A surface that mixes aromatic rings, charged side chains and exposed backbone poses a chemical problem: a binder must cover the nonpolar parts without leaving the polar ones short of partners. Such a surface, built from strands and loops, was the site on a DUF3892 domain-containing protein from Hyphomicrobiales. All structures and outcomes here were computed rather than measured, with changes in binding judged by how a structure prediction model rated each interface.

Target sequence: MATYRIDCVHKPNRMSRHEHITDVGGPKPEGGRWRGKVENVVRSIENKQHRFYTQQGDSTAWVAVRKSPSGRKFIQTHADGVWTDNLLALDECST

Starting binder sequence: NNQNNLSPDELARLIRQPRRQLRRIRRRLQARRQQQGQGQNEEEIRELEALAAEMQEILQDLEQEQQQ

The 68-residue minibinder presented an N-terminal loop and two helices. Its first helix ran past the target's Tyr53, Trp62 and Asp80, and its second past the target's Arg51, Trp62, His78 and Trp83. Each variant was made by mutating the running best, initially this starting binder, and was compared with it.

## Variant 1: positions 3, 24 and 57

With Gln3 to Leu, Arg24 to Ile and Glu57 to Thr, predicted binding was unchanged. In the binder's first helix, Ile24 still lay against target Asp80 but could not form arginine's salt bridge. In the second, Thr57 gave up the salt bridge to target Lys48, while Leu3 in the loop only grazed target Met1. Neither ion pair appeared essential, and the starting binder remained the running best.

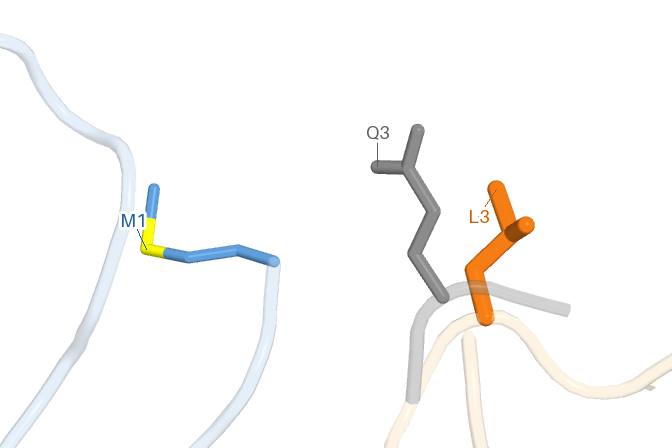
Gln3 to Leu near target Met1, with the old side chain gray, the new one orange and target residues blue. Dashes in these pictures mark polar contacts in a single prediction; the text goes by what most predictions agree on, which may be fewer bonds.

## Variant 2: position 51

Leu51 to Phe improved predicted binding. The leucine, in the second helix, had rested on the target's His78, Gly81 and Trp83, and phenylalanine kept those neighbors while also reaching Val82. Elsewhere, binder Gln21 gained a hydrogen bond to the backbone of target Asp80, and binder Asn5 left target Pro29. A broad ring may have suited this partly aromatic patch, at least in this sequence background. The variant became the running best.

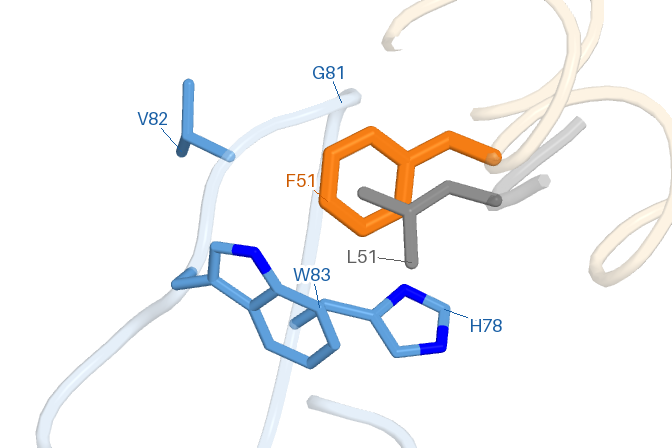
Leu51 to Phe beside target His78, Gly81, Val82 and Trp83.

## Variant 3: position 24

Arg24 to Lys left predicted binding unchanged. Lysine preserved the positive charge and the salt bridge to target Asp80, and also lay against that residue. The two bases seemed interchangeable here, and arginine stayed.

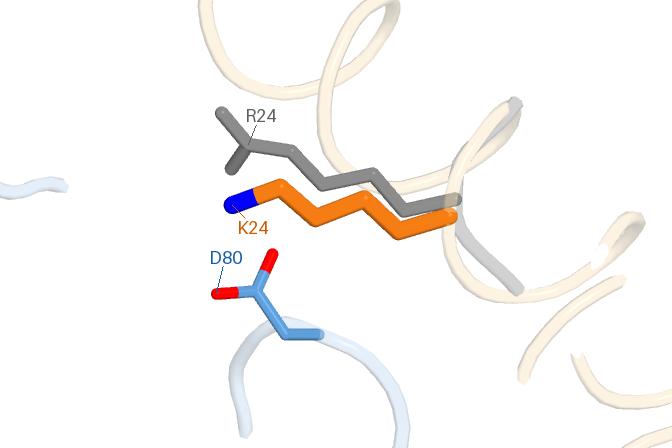
Arg24 to Lys beside target Asp80.

## Variant 4: position 17

Gln17 to Asn made the binder more likely to bind, by the model. This first-helix residue stayed against target Thr60 but exchanged a hydrogen bond to the backbone of target Asp58 for one to target Trp62. Binder Leu6 also came against target Pro29, and binder Leu62 against target Thr3. The gain may have reflected this wider adjustment more than any single bond. Asn17 was carried forward.

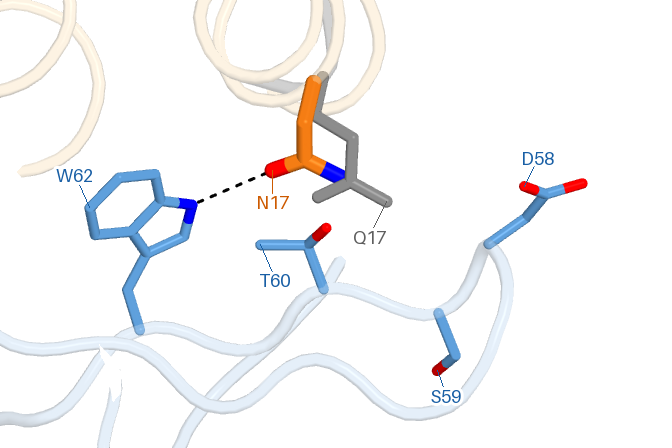
Gln17 to Asn among target Asp58, Ser59, Thr60 and Trp62.

## Variant 5: positions 4, 43 and 55

Together, Asn4 to Asp, Glu43 to Ala and Met55 to Thr improved predicted binding. The loop asparagine had hydrogen-bonded to the target's Tyr4 and Glu30. Aspartate leaned on Tyr4 and made a backbone hydrogen bond with Glu30, despite bringing like charges close. In the second helix, position 43 had no lasting target contact in either form, and Thr55 gave up methionine's contact with target Trp62, only brushing His78. These contacts did not explain the gain, and no mutation could be credited alone. All three entered the running best.

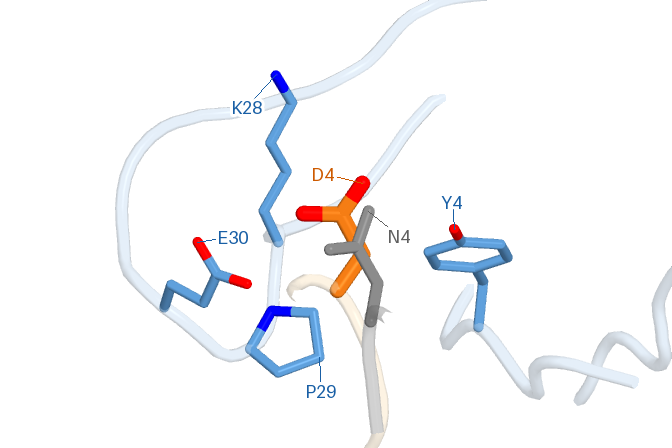
Asn4 to Asp near target Tyr4, Lys28, Pro29 and Glu30.

## Variant 6: position 17

After Asn17 to Glu, predicted binding was unchanged. Glutamate still touched target Thr60 but lacked the hydrogen bond to Trp62, and binder Gln21 lost its bond to the backbone of target Asp80. The Trp62 bond was therefore unlikely to be the whole reason asparagine had outperformed glutamine. Asn17 was retained.

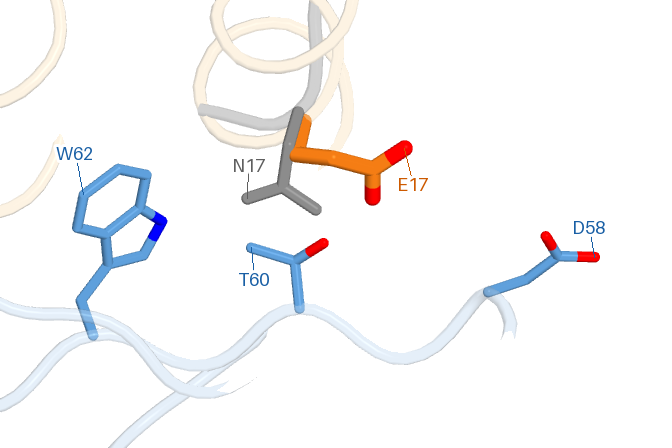
Asn17 to Glu near target Asp58, Thr60 and Trp62.

## Variant 7: positions 6, 24 and 48

Combining Leu6 to Asn, Arg24 to Tyr and Leu48 to Asn reduced predicted binding. Leu6 had covered the target's Thr3 and Pro29, which the polar asparagine only skimmed. Tyr24 met target Asp80 without a salt bridge, and position 48, in the second helix, remained marginal to target Gly81. New hydrogen bonds from binder Arg13 and Arg28 did not make up the difference. Since variant 1 had tolerated losing the same salt bridge, the removal of the leucines was a plausible cause, though not an isolated one. The variant was discarded.

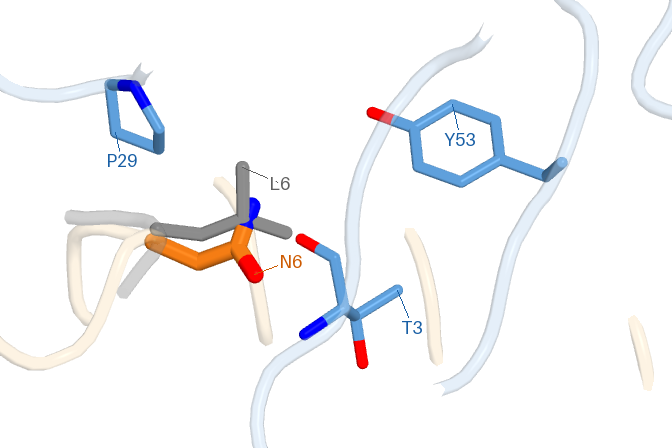
Leu6 to Asn near target Thr3, Pro29 and Tyr53.

## Variant 8: position 24

Arg24 to Lys, now in the newer background, left the binder about as likely to bind, by the model. The salt bridge to target Asp80 persisted, although binder Gln21 no longer rested on that residue. Lysine again seemed an adequate substitute, but was not adopted.

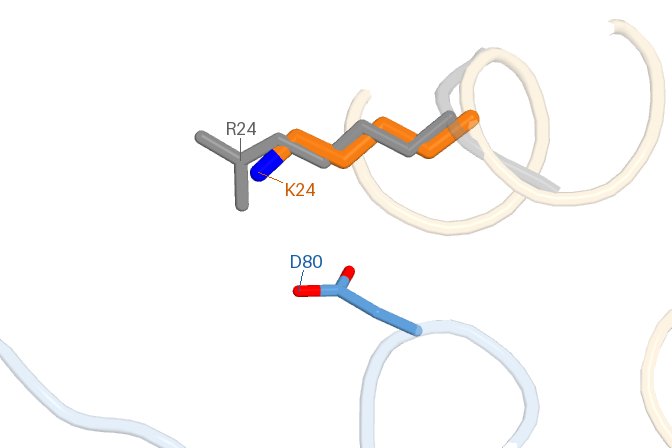
Arg24 to Lys next to target Asp80.

## Variant 9: positions 3, 35 and 60

Predicted binding was unchanged by Gln3 to Glu, Gln35 to Ala and Gln60 to Arg. Glu3 lay against target Glu30 as the glutamine had, despite its added negative charge. Binder positions 35, in a loop, and 60, in the second helix, held no consistent target contact before or after. Binder Glu57 lost a salt bridge to target Arg51 at no apparent net cost. The running best stood.

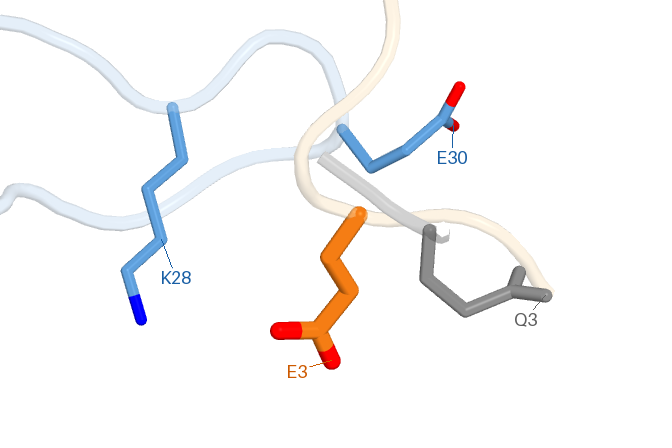
Gln3 to Glu near target Lys28 and Glu30.

## Variant 10: position 35

Gln35 to Ala alone also left predicted binding unchanged. Neither side chain engaged the target, which probably explained the indifference, although binder Glu54 gained a contact with target His78. The mutation was not kept.

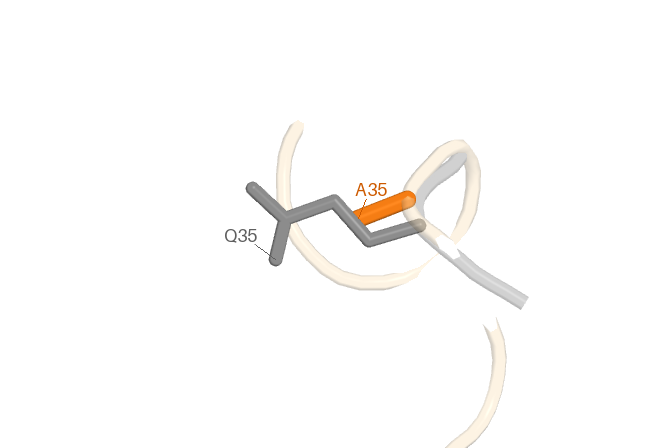
Gln35 to Ala, with no target residue close enough to be drawn.

## Variant 11: positions 4, 14 and 61

With Asp4 to Gly, Leu14 to Glu and Asp61 to Tyr, predicted binding was greatly reduced. Gly4 lost the target's Tyr4 and Glu30. In the first helix, Leu14 had sat against the target's Tyr53 and Trp62, but glutamate engaged neither. In the second, Tyr61 forfeited the salt bridge to target Arg51 and kept only a glancing contact with Met1. The binder settled in a different position, and its Asn17 lost target Thr60 and Trp62.

A carboxylate is costly to bury against aromatic rings, so Glu14 was a reasonable suspect, but any of the three mutations could have contributed. None was carried forward.

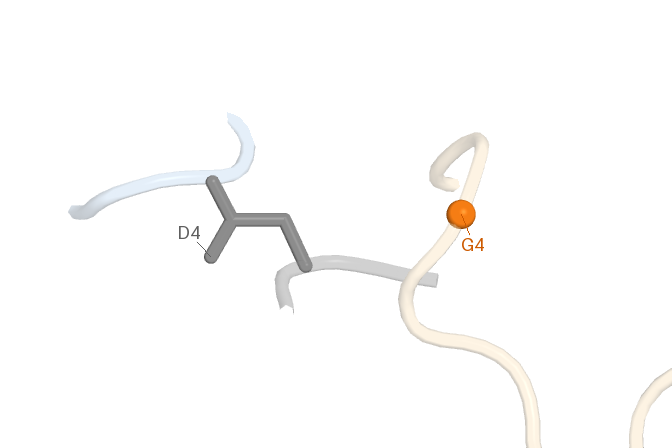
Asp4 to Gly, with the old binder laid onto the new pose and no target residue close enough to be drawn.

## Variant 12: position 38

Gln38 to Ser made no difference to predicted binding. This loop position between the helices made no sustained contact with the target in either form, so exchanging one polar side chain for another presumably mattered little. Glutamine stayed.

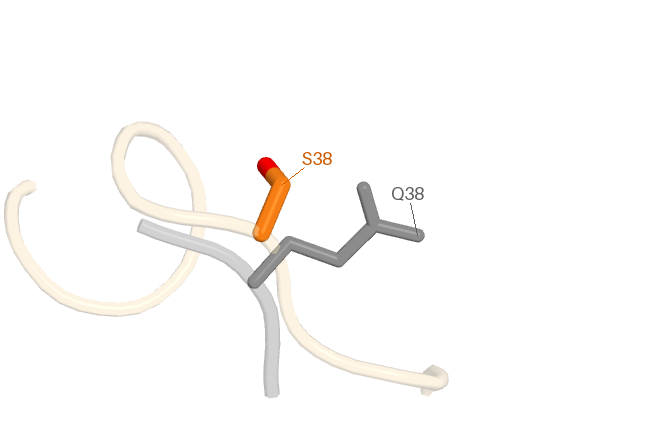
Gln38 to Ser, with no target residue near enough to appear.

## Variant 13: positions 5, 17 and 52

Asn5 to Arg, Asn17 to Glu and Ala52 to Glu together left predicted binding unchanged. Position 5 remained at the fringe, just reaching target Pro29, and position 52 in the second helix had no regular target partner. Glu17 again kept target Thr60 and lost the hydrogen bond to Trp62. This time binder Gln21 bonded to target Trp62 in place of the Asp80 backbone, suggesting that the polar network could rearrange. The running best was retained.

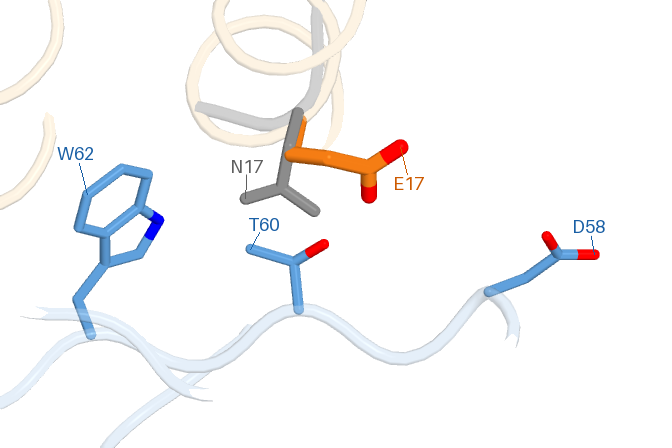
Asn17 to Glu beside target Asp58, Thr60 and Trp62.

## Variant 14: positions 18, 28 and 48

The variant with Pro18 to Ala, Arg28 to Trp and Leu48 to Val was no more or less likely to bind, by the model. In the first helix, Ala18 loosened proline's contact with target Trp62, and Trp28 lost arginine's hydrogen bond to the backbone of target Asp80. Val48, like leucine, hardly reached target Gly81. New hydrogen bonds, from binder Glu10 to target Tyr53 and from binder Asn17 to target Asp58 and Thr60, may have offset these and other losses. The mutations were dropped.

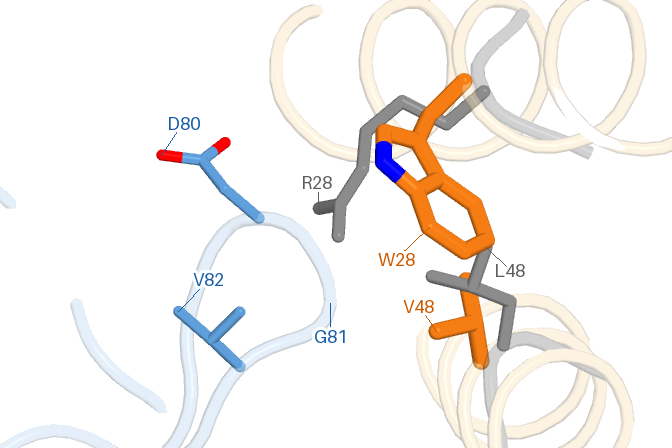
Arg28 to Trp and Leu48 to Val near target Asp80, Gly81 and Val82.

## Variant 15: position 32

For Arg32 to Ala, predicted binding was unchanged. This first-helix arginine had no stable partner on the target, nor did alanine, so its charge apparently added little to the interface. The running best kept Arg32.

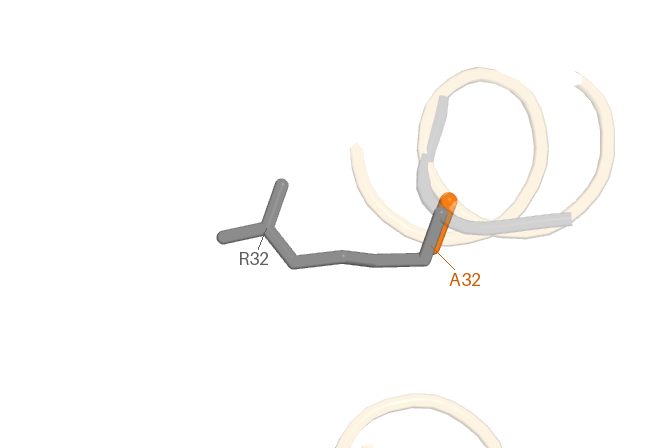
Arg32 to Ala, with no target residue within drawing range.

## Variant 16: position 58

Ile58 to Thr made the binder less likely to bind, by the model. Isoleucine, in the second helix, had nestled against the target's Arg51 and Trp62. Threonine touched both and even added a hydrogen bond to Arg51. However, binder Leu62 and Glu65 lost their contacts with target Thr3, and binder Gln21 no longer lay against target Asp80.

Both side chains are beta-branched, but threonine is smaller and polar. The result suggested that nonpolar bulk beside the tryptophan was worth more than an extra hydrogen bond. Ile58 was retained.

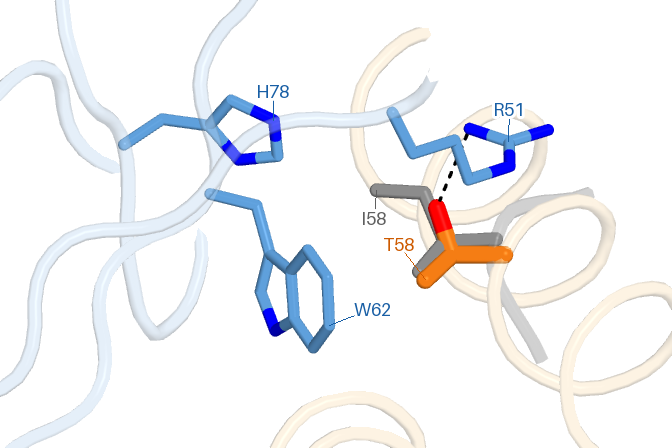
Ile58 to Thr among target Arg51, Trp62 and His78.

## Variant 17: position 54

Glu54 to Met left predicted binding unchanged. This second-helix residue traded a salt bridge with target Arg51 for contact with the target's His78 and Trp83, and binder Glu57 also lost its bridge to Arg51. The new packing may have balanced the lost ion pairs. Methionine was not adopted.

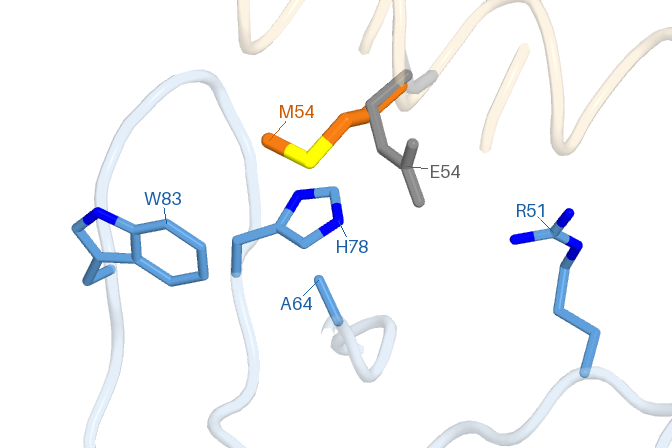
Glu54 to Met among target Arg51, Ala64, His78 and Trp83.

## Variant 18: position 54

Predicted binding was likewise unchanged with Glu54 to Leu. Leucine gave up the bridge to target Arg51 and lay against target His78. Set between a charged and an aromatic patch, this position seemed able to use either. Glutamate stayed.

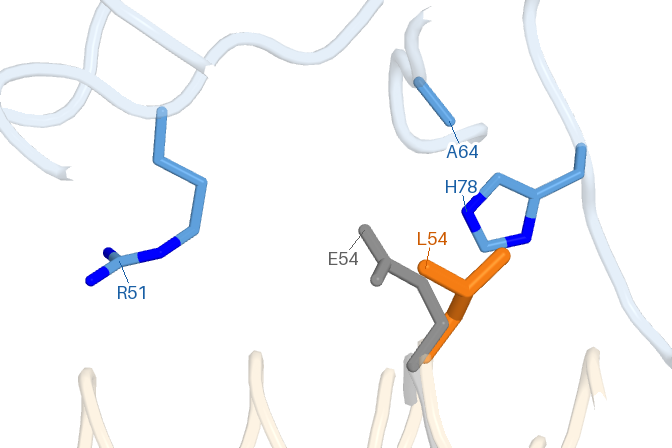
Glu54 to Leu near target Arg51, Ala64 and His78.

## Variant 19: positions 4, 5 and 51

Asp4 to Asn, Asn5 to Lys and Phe51 to Leu left predicted binding unchanged. Asn4 kept target Tyr4 but lost both the backbone hydrogen bond and the like-charge encounter with Glu30, while Lys5 remained peripheral. Leu51 now reached the same target residues as phenylalanine, including Val82, and binder Glu47 gained a hydrogen bond to target Trp83. Phenylalanine's earlier advantage may thus have depended on the background, or its loss was masked by the accompanying mutations. The running best did not change.

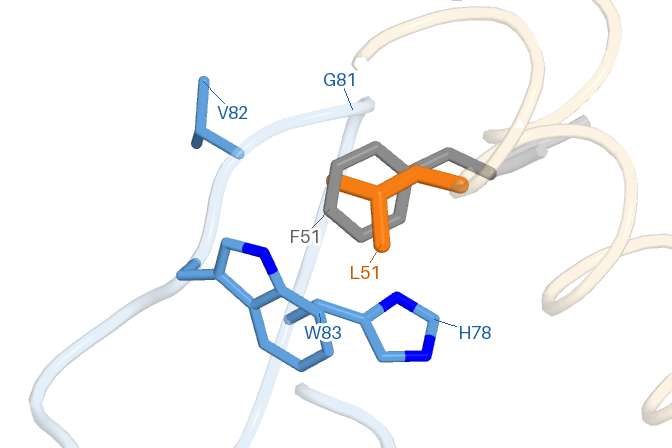
Phe51 to Leu beside target His78, Gly81, Val82 and Trp83.

## The resulting binder

The best design overall was variant 5, which differed from the start by Asn4 to Asp, Gln17 to Asn, Glu43 to Ala, Leu51 to Phe and Met55 to Thr. Its predicted binding was greatly improved over the starting binder's, and its interface was modelled with confidence.

Final binder sequence: NNQDNLSPDELARLIRNPRRQLRRIRRRLQARRQQQGQGQNEAEIRELEAFAAETQEILQDLEQEQQQ

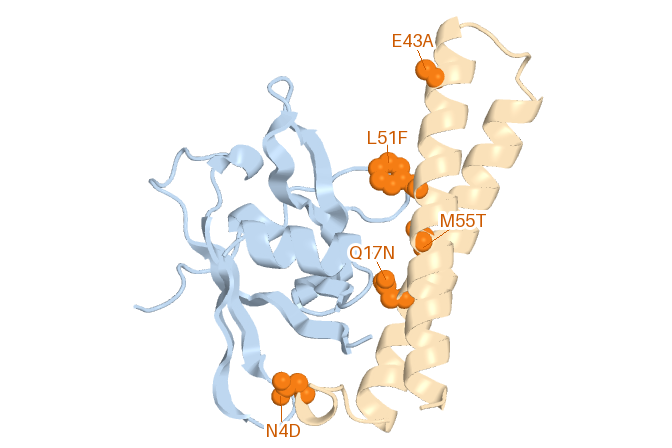
The whole final complex, with the target pale blue, the binder pale orange and the side chains that differ from the start as orange spheres.

The predictions favored nonpolar cover around the target's Trp62, supplied by binder Leu14, Pro18, Ile58 and Leu62. The clearest evidence was at position 58, where isoleucine outperformed threonine. Leu14, and Leu6 over target Thr3 and Pro29, also looked worth keeping, although each was replaced only alongside other mutations. The target's patch from His78 to Trp83 favored a large hydrophobic residue at binder position 51, with phenylalanine preferred in the one isolated comparison.

The polar contacts were more forgiving. Binder position 17 favored asparagine over glutamine and accepted glutamate, position 24 took either base opposite target Asp80, and position 54 took an acid or a nonpolar side chain. Binder Glu57 and Asp61 supplied acids for target Arg51, though the former's bridge seemed dispensable. Mutations away from the interface, at binder positions 32, 35 and 38, brought no predicted benefit. Above all, the predictions argued against replacing the hydrophobic contact residues with polar or charged ones, even in exchange for a new hydrogen bond.